# Fitting a nanobody to an acidic loop of VacJ

How does a protein grip a surface where carboxylates, which prefer water, lie among hydrophobic side chains, which prefer burial? That was the problem posed by a loop and a neighbouring helix on VacJ from Bacteroidota, against which a series of nanobody variants was ranked. All structures and outcomes here were computed, and none was tested experimentally.

The target: MEPIPYYYESINRNAILVKPRKPFFKWLNEVFKDEAPVTSMEENNLYLVREMASNEDVEKWVSKNFESIFTNELNDWCTNEDEWPAQRTYKLFKEWFNIEIHSMILDLEEEPVLKE

The starting nanobody: QWQLVESGGGLVQAGGSLRLSCTASGFTFSLTEVGWYRQTAGNEREWVAFIDFNGEPYYADSVKGRFTISRDNAKNTVYLQMNSLKPEDTAVYYCAALKLNPGEPNPRQFYWGQGTPVTVSS

Here is the predicted structure of the unmutated complex.
């Protein structure tokens, strides 16, 4: 089967969408225990990484680099690190978050992406 | 600016029912968690019931089975049906919206209505 041509240019990035799971929300709700619980979020962080050869390579990258993602997710809600889980293992990361890896990111604009 | 306007409070006999309403404006109602807190004199506000943007309801243990929360996104309105009311349910009931701001200084930002008093007589 011949490959389908692309109509738009992609960027030299892969994306990792990080979706919190129930254990993350349980932790969050224990930090704010006298407030109404939060059980889901409409928007989640999308992390850009260098383009890699496969989604398997991105998963391998995550298994080695998850700590910075984990701490950013925690820091978004609670800057007091004494409240964070002390043992931030890859096993715990996978229990607390579901990740989605996206390799086809089509940029509809002609101007370069800028960091602000 | 966010605005929340409650209605439906009043005086009712124990075992009776009331329906509270709260109409919201100034935000995207369908994308927020909304619900109710209550406050008795000399005490902190306590949460009663919340409904998330997916329509999933949550209740404090003290009201489970007696209160039902619902939302009508077309009318920007959240409702609290309060059945089997007890004198302990006497409080000022506040409509509340929770804006989630991860990564901001106030990641859990609450907006409050003015409150509607509910008195349950024995």
């Amino acid at each position: 089967m011949e490959p389908i041509p692309y109509y738009y240019e992609s960027i030299n990035r892969n994306a990792i969408l990080v979706k919190p799971r129930k254990p993350f929300f349980k932790w969050l709700n224990e930090v704010f225990k006298d407030e109404a619980p939060v059980t889901s979020m409409e928007e989640n962080n999308l992390y850009l990484v260098r383009e890699m050869a496969s989604n398997e390579d991105v998963e391998k990258w995550v298994s080695k680099n998850f700590e910075s993602i984990f701490t950013n997710e925690l820091n978004d809600w609670c800057t007091n690190e004494d409240e964070w889980p002390a043992q931030r293992t890859y096993k715990l990361f996978k229990e607390w978050f579901n990740i989605e890896i996206h390799s086809m990111i089509l940029d509809l604009e002609e101007e370069p992406v800028l960091k602000e | 600016q966010w605005q929340l306007v409650e209605s439906g409070g009043g005086l009712v006999q124990a075992g009776g029912s009331l329906r509270l309403s709260c109409t919201a404006s100034g935000f995207t109602f369908s994308l927020t968690e909304v619900g109710w807190y209550r406050q008795t004199a000399g005490n902190e506000r306590e949460w009663v019931a919340f409904i998330d943007f997916n329509g999933e309801p949550y209740y404090a243990d003290s009201v489970k089975g007696r209160f039902t929360i619902s939302r009508d996104n077309a009318k920007n309105t959240v409702y609290l049906q309060m059945n089997s009311l007890k004198p302990e349910d006497t409080a000022v009931y506040y409509c509340a919206a929770l804006k989630l701001n991860p990564g901001e200084p106030n990641p859990r930002q609450f907006y409050w209505g003015q409150g509607t008093p509910v008195t349950v007589s024995s």

Residues were numbered sequentially along each chain, without an antibody numbering scheme. Each mutant was compared with its parent sequence, meaning the best design up to that point.

## 1. F53N+P107T

We began with a small amide replacing an aromatic ring in the binder's CDR2, and threonine replacing a CDR3 proline. The starting nanobody could not be placed reliably on VacJ, so the old contacts were unknown. The pair was expected to weaken the complex. The mutant's placement was also uncertain, leaving no structural explanation.

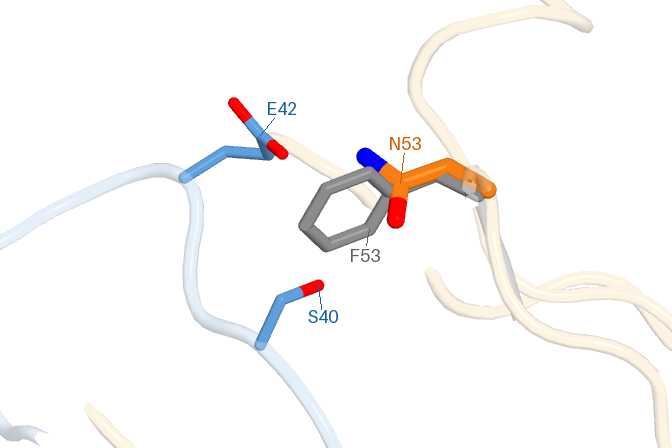
F53N near target S40 and E42, with the old binder laid onto the new pose (old side chain gray, new one orange, target residues blue). The close-ups each come from a single predicted structure, whose polar contacts are dashed; the discussion ignores those that don't recur across predictions.

## 2. D52K+F53M

These CDR2 substitutions reversed a charge and traded a ring for a flexible chain, again with the old partners unknown. Predicted binding trailed that of the parent sequence. No dependable pose emerged, and neither change could be blamed separately.

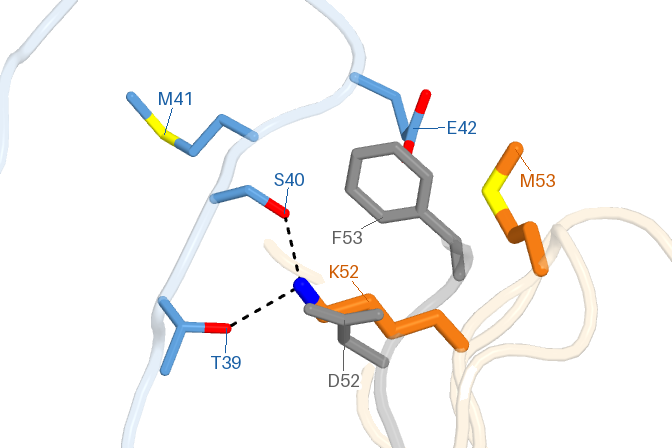
D52K+F53M beside target T39, S40, M41 and E42.

## 3. E33S+P102N

Here a CDR1 glutamate and a CDR3 proline, neither with established contacts, became small polar residues. Assessed against VacJ, the mutant was computed to bind less strongly than the parent sequence. Its pose was too uncertain to say why.

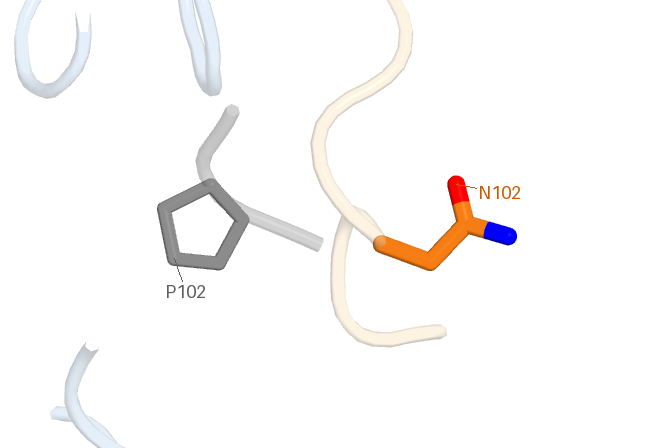
P102N, with the old binder laid onto the new pose and no target residue near enough to draw.

## 4. R108K+F110R

In CDR3, one cation replaced another and an aromatic residue became arginine, at positions with no known partners. The substitutions compromised predicted affinity. Extra positive charge might seem suited to an acidic target, but it brought no credible complex, and the starting design remained the parent sequence.

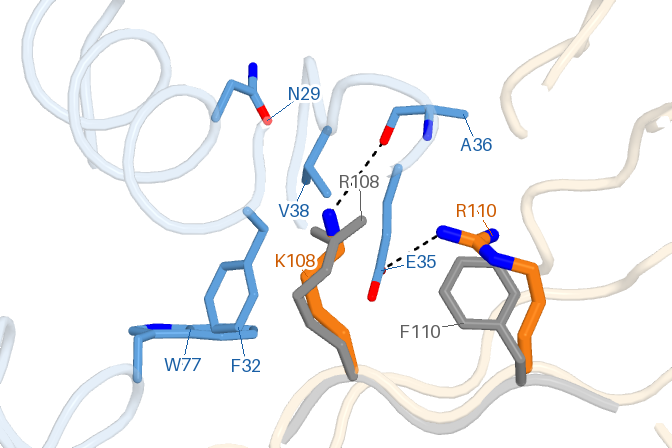
R108K+F110R with target N29, F32, E35, A36, V38 and W77.

## 5. Y58N

Next, a bulky CDR2 tyrosine of unknown contacts became asparagine. Modelled with the target, this mutant appeared a far stronger binder, and it became the parent sequence.

A well-defined complex now emerged, with binder N58 resting against target P37. Perhaps the compact, neutral amide fitted beside the loop where tyrosine could not, although there was no reliable earlier pose to check that against.

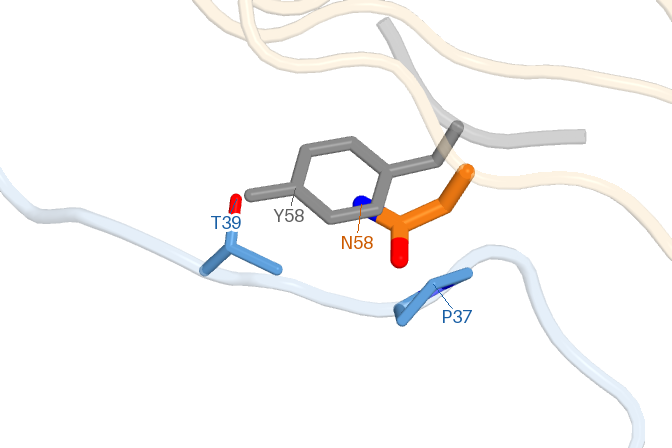
Y58N beside target P37 and T39.

## 6. F50W+N58M

Both substitutions enlarged CDR2 side chains: F50 had lain against target A36, and N58 against target P37. They were expected to weaken the complex greatly. The binder lost its defined position, plausibly through crowding at the loop, though either change could have been responsible.

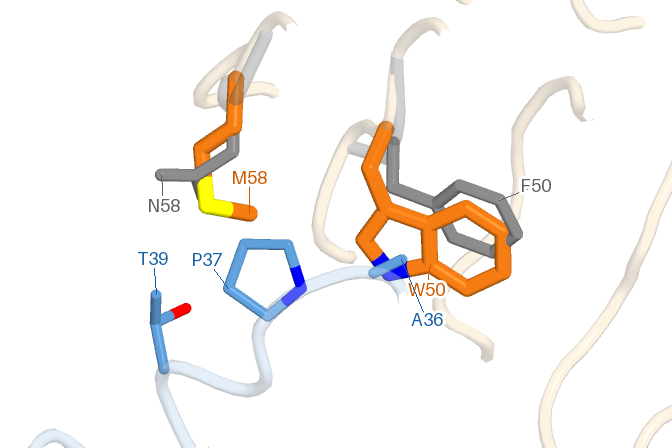
F50W+N58M with target A36, P37 and T39.

## 7. N58H+P102I

Histidine replaced the asparagine on target P37, while isoleucine replaced the CDR3 proline lying on the target helix at D76 and W77. Predicted binding fell far behind that of the parent sequence, and no trustworthy pose remained. A ring may have been too bulky at binder position 58, or CDR3 may have missed proline's rigidity.

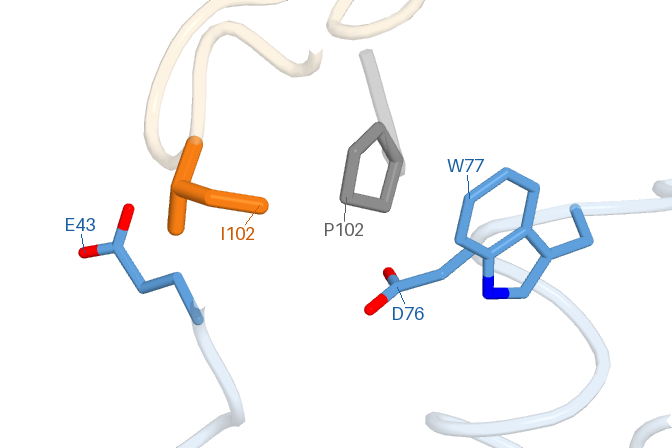
P102I near target E43, D76 and W77, with the mutant laid onto the earlier design's pose.

## 8. E33M+P102W

Two hydrophobic residues entered the binder, where E33 had grazed target P37, V38 and T39, and P102 had met target D76 and W77. This mutant was computed to bind much less strongly and could not be placed with confidence. Tryptophan may have been hard to accommodate against the helix, but its effect was not isolated.

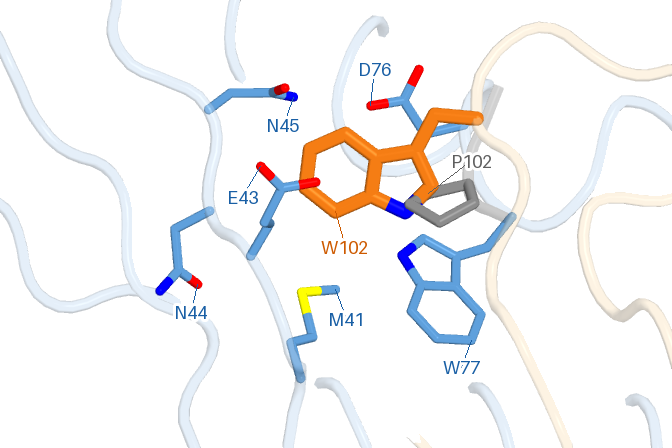
P102W among target M41, E43, N44, N45, D76 and W77.

## 9. G103R

Arginine replaced a CDR3 glycine whose backbone had hydrogen-bonded to the backbone of target D76. The substitution severely compromised predicted affinity. Despite the prospect of pairing with that aspartate, no reliable complex formed. Glycine permits close approaches and backbone angles that other residues resist, and the hydrogen bond probably depended on that freedom.

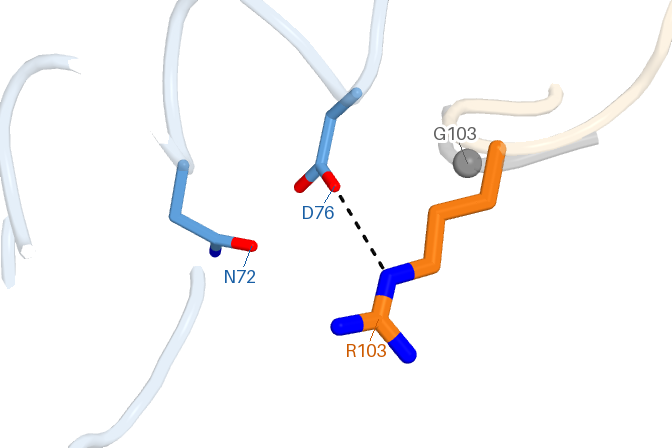
G103R beside target N72 and D76.

## 10. L98H+G103L

Leucine now replaced the same glycine opposite target D76, and histidine replaced binder L98, which had only brushed target V38. In the model, this was seemingly a far weaker binder, with no settled orientation. That agreed with a need for glycine, although L98H may have contributed.

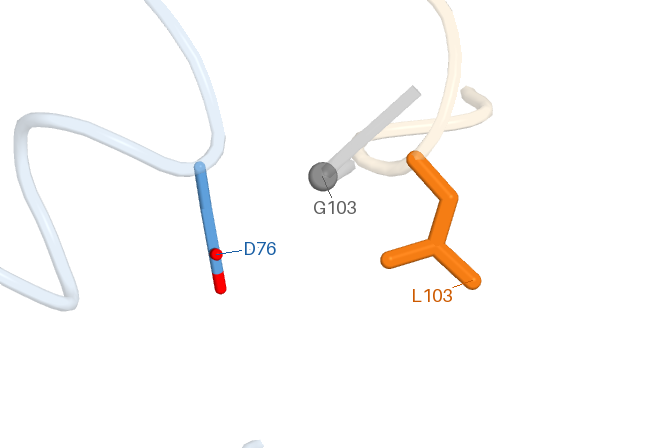
G103L next to target D76.

## 11. L31D+F53W

Binder L31, in CDR1, had leaned on target E42, while binder F53 had covered target S40, M41 and E42. Changing them to aspartate and tryptophan was expected to weaken the complex.

The tryptophan kept the same partners, but binder D31 brought a negative charge close to target E42. Repulsion was therefore the likelier cause, though the pairing left that unproven.

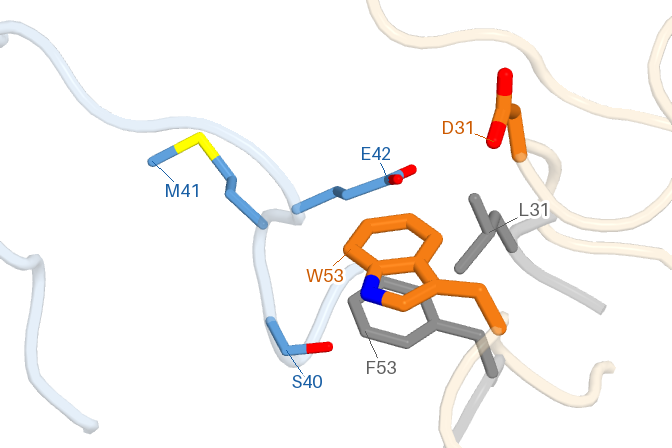
L31D+F53W against target S40, M41 and E42.

## 12. P102W+G103R

This mutant put large side chains on the adjacent CDR3 residues that had held the target helix at D76 and W77. Its predicted binding trailed the parent sequence's by a wide margin, and its contacts could not be resolved. G103R alone had been enough for such a loss, and tryptophan offered no rescue.

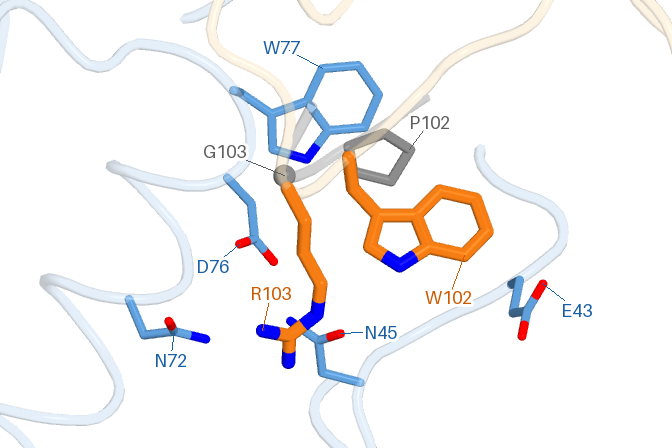
P102W+G103R with target E43, N45, N72, D76 and W77.

## 13. N58D

Here the binder's amide on target P37 became a carboxylate of almost identical shape. The mutant was computed to bind far less strongly, and the pose became uncertain. Small size was evidently not sufficient. Aspartate may have been costly to desolvate beside an already acidic loop.

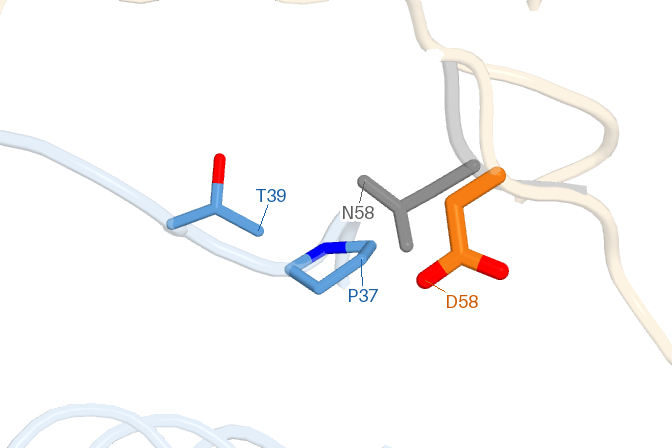
N58D near target P37 and T39.

## 14. N54L+R108L

Leucine entered both CDR2 and CDR3. Binder N54 had skimmed target S40, while binder R108 had lain on target F32, formed a salt bridge with target E35 and hydrogen-bonded to the backbone of target A36. The pair boosted predicted affinity and was carried forward.

Binder L54 still only skimmed target S40, but binder L108 nestled against target F32 and V38. The binder's framework Y37 gained a hydrogen bond to target E35 and contact with target A36, and binder P107 reached target F32. Leucine plausibly suited the hydrophobic patch while tyrosine took over arginine's other partners, though neither substitution was tested alone.

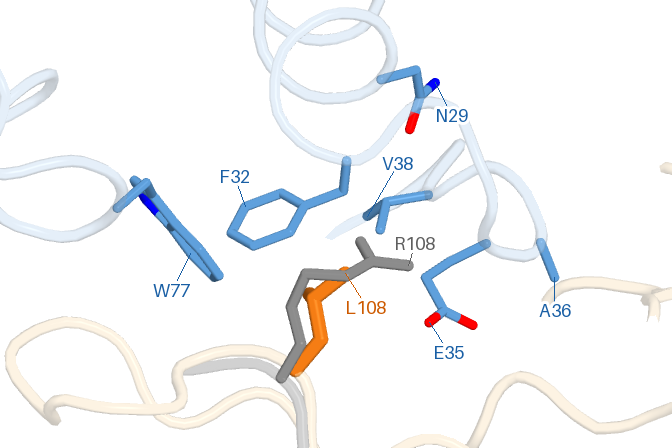
R108L among target N29, F32, E35, A36, V38 and W77.

## 15. F53W+L108F

Larger aromatics replaced binder F53, on target S40, M41 and E42, and binder L108, on target F32 and V38. Modelled in the complex, this mutant appeared a much weaker binder.

Binder W53 hydrogen-bonded to target S40 and kept E42 but lost M41. Binder F108 additionally reached target L28 and W77, while binder P107 lost target F32. The added bulk may have disturbed neighbouring packing by more than the new contacts repaid.

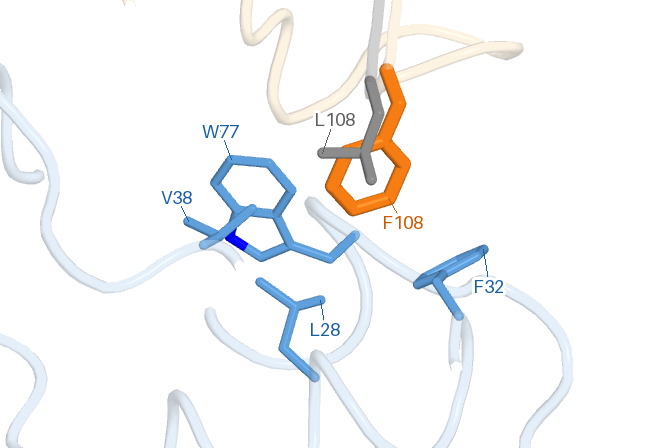
L108F with target L28, F32, V38 and W77.

## 16. D52F

Phenylalanine replaced the CDR2 aspartate that had hydrogen-bonded to target T39 and S40 and sat snugly against the latter. The substitution was expected to weaken the complex sharply, and no convincing pose survived. A bulky ring could not supply those hydrogen bonds, which probably helped to anchor the target loop.

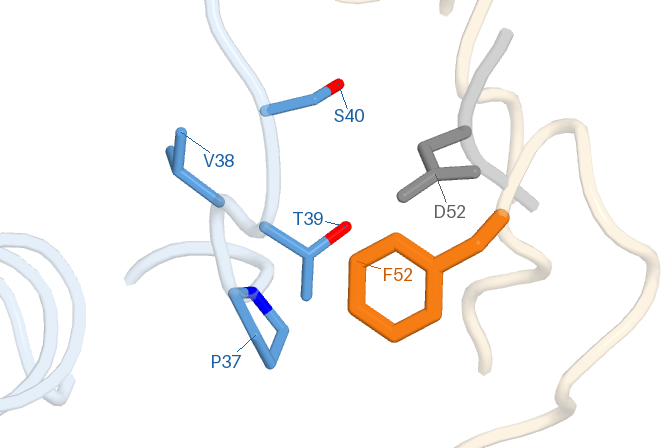
D52F beside target P37, V38, T39 and S40.

## 17. E33D+E104A

One binder glutamate was shortened and another became alanine. E33 had lightly touched target P37, V38 and T39, whereas E104, in CDR3, had no persistent partner. Predicted binding surpassed that of the parent sequence, and both substitutions were kept.

Binder D33 merely grazed target S40, binder A104 made no lasting contact, and binder L108 lost target V38. The contacts thus did not explain the gain. Removing a negative charge near an acidic target was one possible reason.

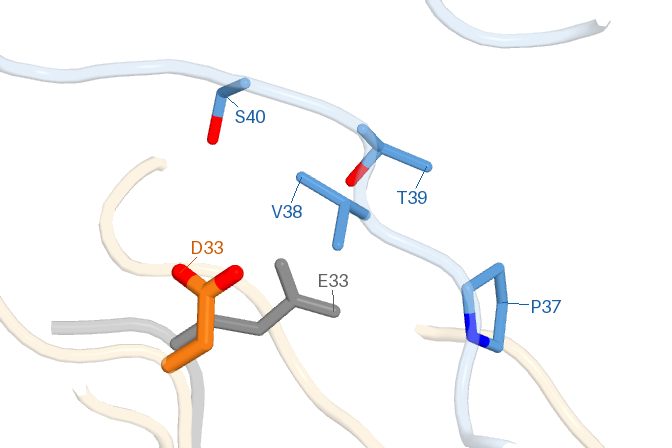
E33D near target P37, V38, T39 and S40.

## 18. P102R

Arginine replaced the binder proline resting on target D76 and W77. The mutant was computed to bind about as strongly as the parent sequence, which was retained.

Binder R102 kept those partners, reached target N45, hydrogen-bonded to the backbone of target E43 and formed salt bridges with target E73 and D76. The cost of desolvating and ordering a flexible side chain may have cancelled these gains. Proline was therefore not essential here, and size alone could not explain the earlier losses.

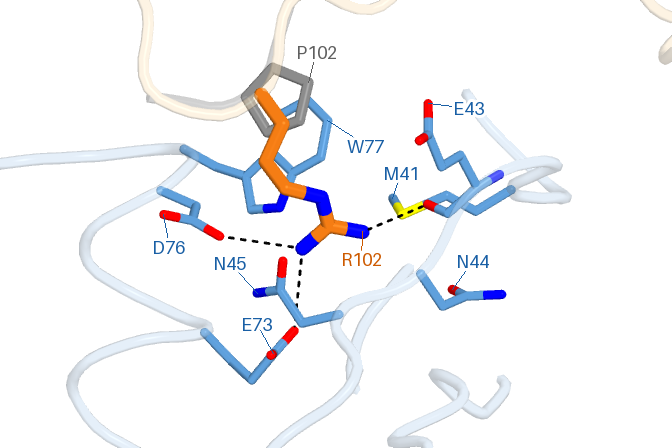
P102R among target M41, E43, N44, N45, E73, D76 and W77.

## 19. L100I

Binder L100, in CDR3, had bridged the target's loop and helix through V38, M41 and W77. Exchanging it for its isomer compromised predicted affinity. Isoleucine retained only target W77, suggesting that branching nearer the backbone left it unable to reach the loop.

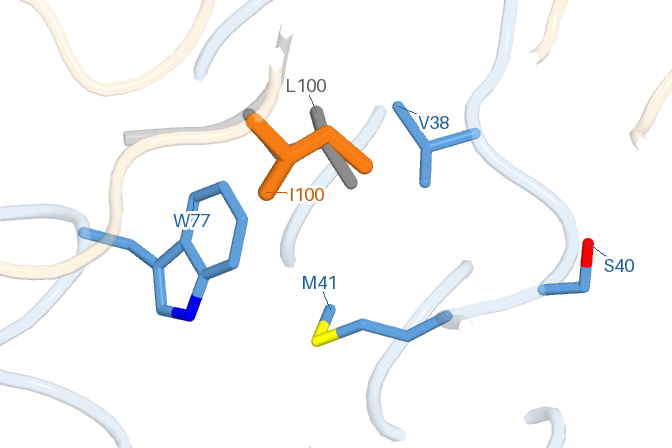
L100I with target V38, S40, M41 and W77.

## What VacJ asked of a binder

The best design was mutant 17, carrying E33D+N54L+Y58N+E104A+R108L. It had a confidently modelled interface and was predicted to bind far better than the start.

Its sequence: QWQLVESGGGLVQAGGSLRLSCTASGFTFSLTDVGWYRQTAGNEREWVAFIDFLGEPNYADSVKGRFTISRDNAKNTVYLQMNSLKPEDTAVYYCAALKLNPGAPNPLQFYWGQGTPVTVSS

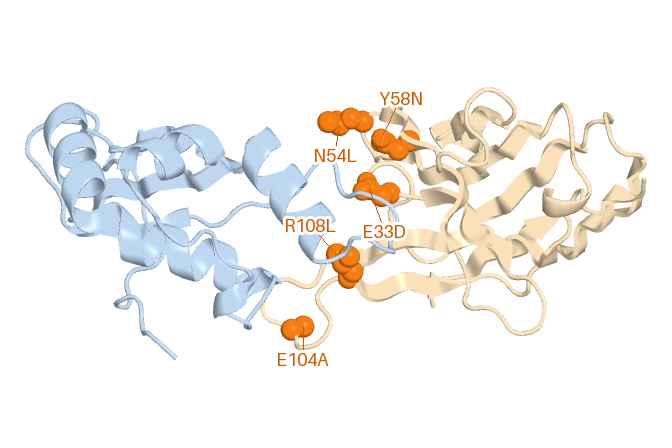
The whole final complex, with VacJ pale blue, the binder pale orange and side chains differing from the start as orange spheres.

Along the target loop, the predictions favored a small neutral amide at binder position 58, against target P37, and a hydrogen-bonding aspartate at 52, facing target T39 and S40. Binder L31, F53 and L54 covered the target from S40 to E42, while binder Y37, W47, F50 and F110 met it from E35 to P37.

In CDR3, they favored leucine at 100, spanning target V38, M41 and W77, and glycine at 103 for the backbone bond to target D76. Proline or arginine served at 102. Leucine at 108 joined binder P107 on target F32, although its predicted benefit was seen only together with N54L, just as E33D and E104A were favored only as a pair.

The predictions argued against bulk or negative charge at binder position 58, an aromatic at 52, isoleucine at 100 and large side chains at 103. Less certainly, they disfavored an acid facing target E42 and larger aromatics at binder positions 53 and 108. Overall, they favored side chains that matched the local shape and polarity, and extra contacts alone were no guarantee of a better design.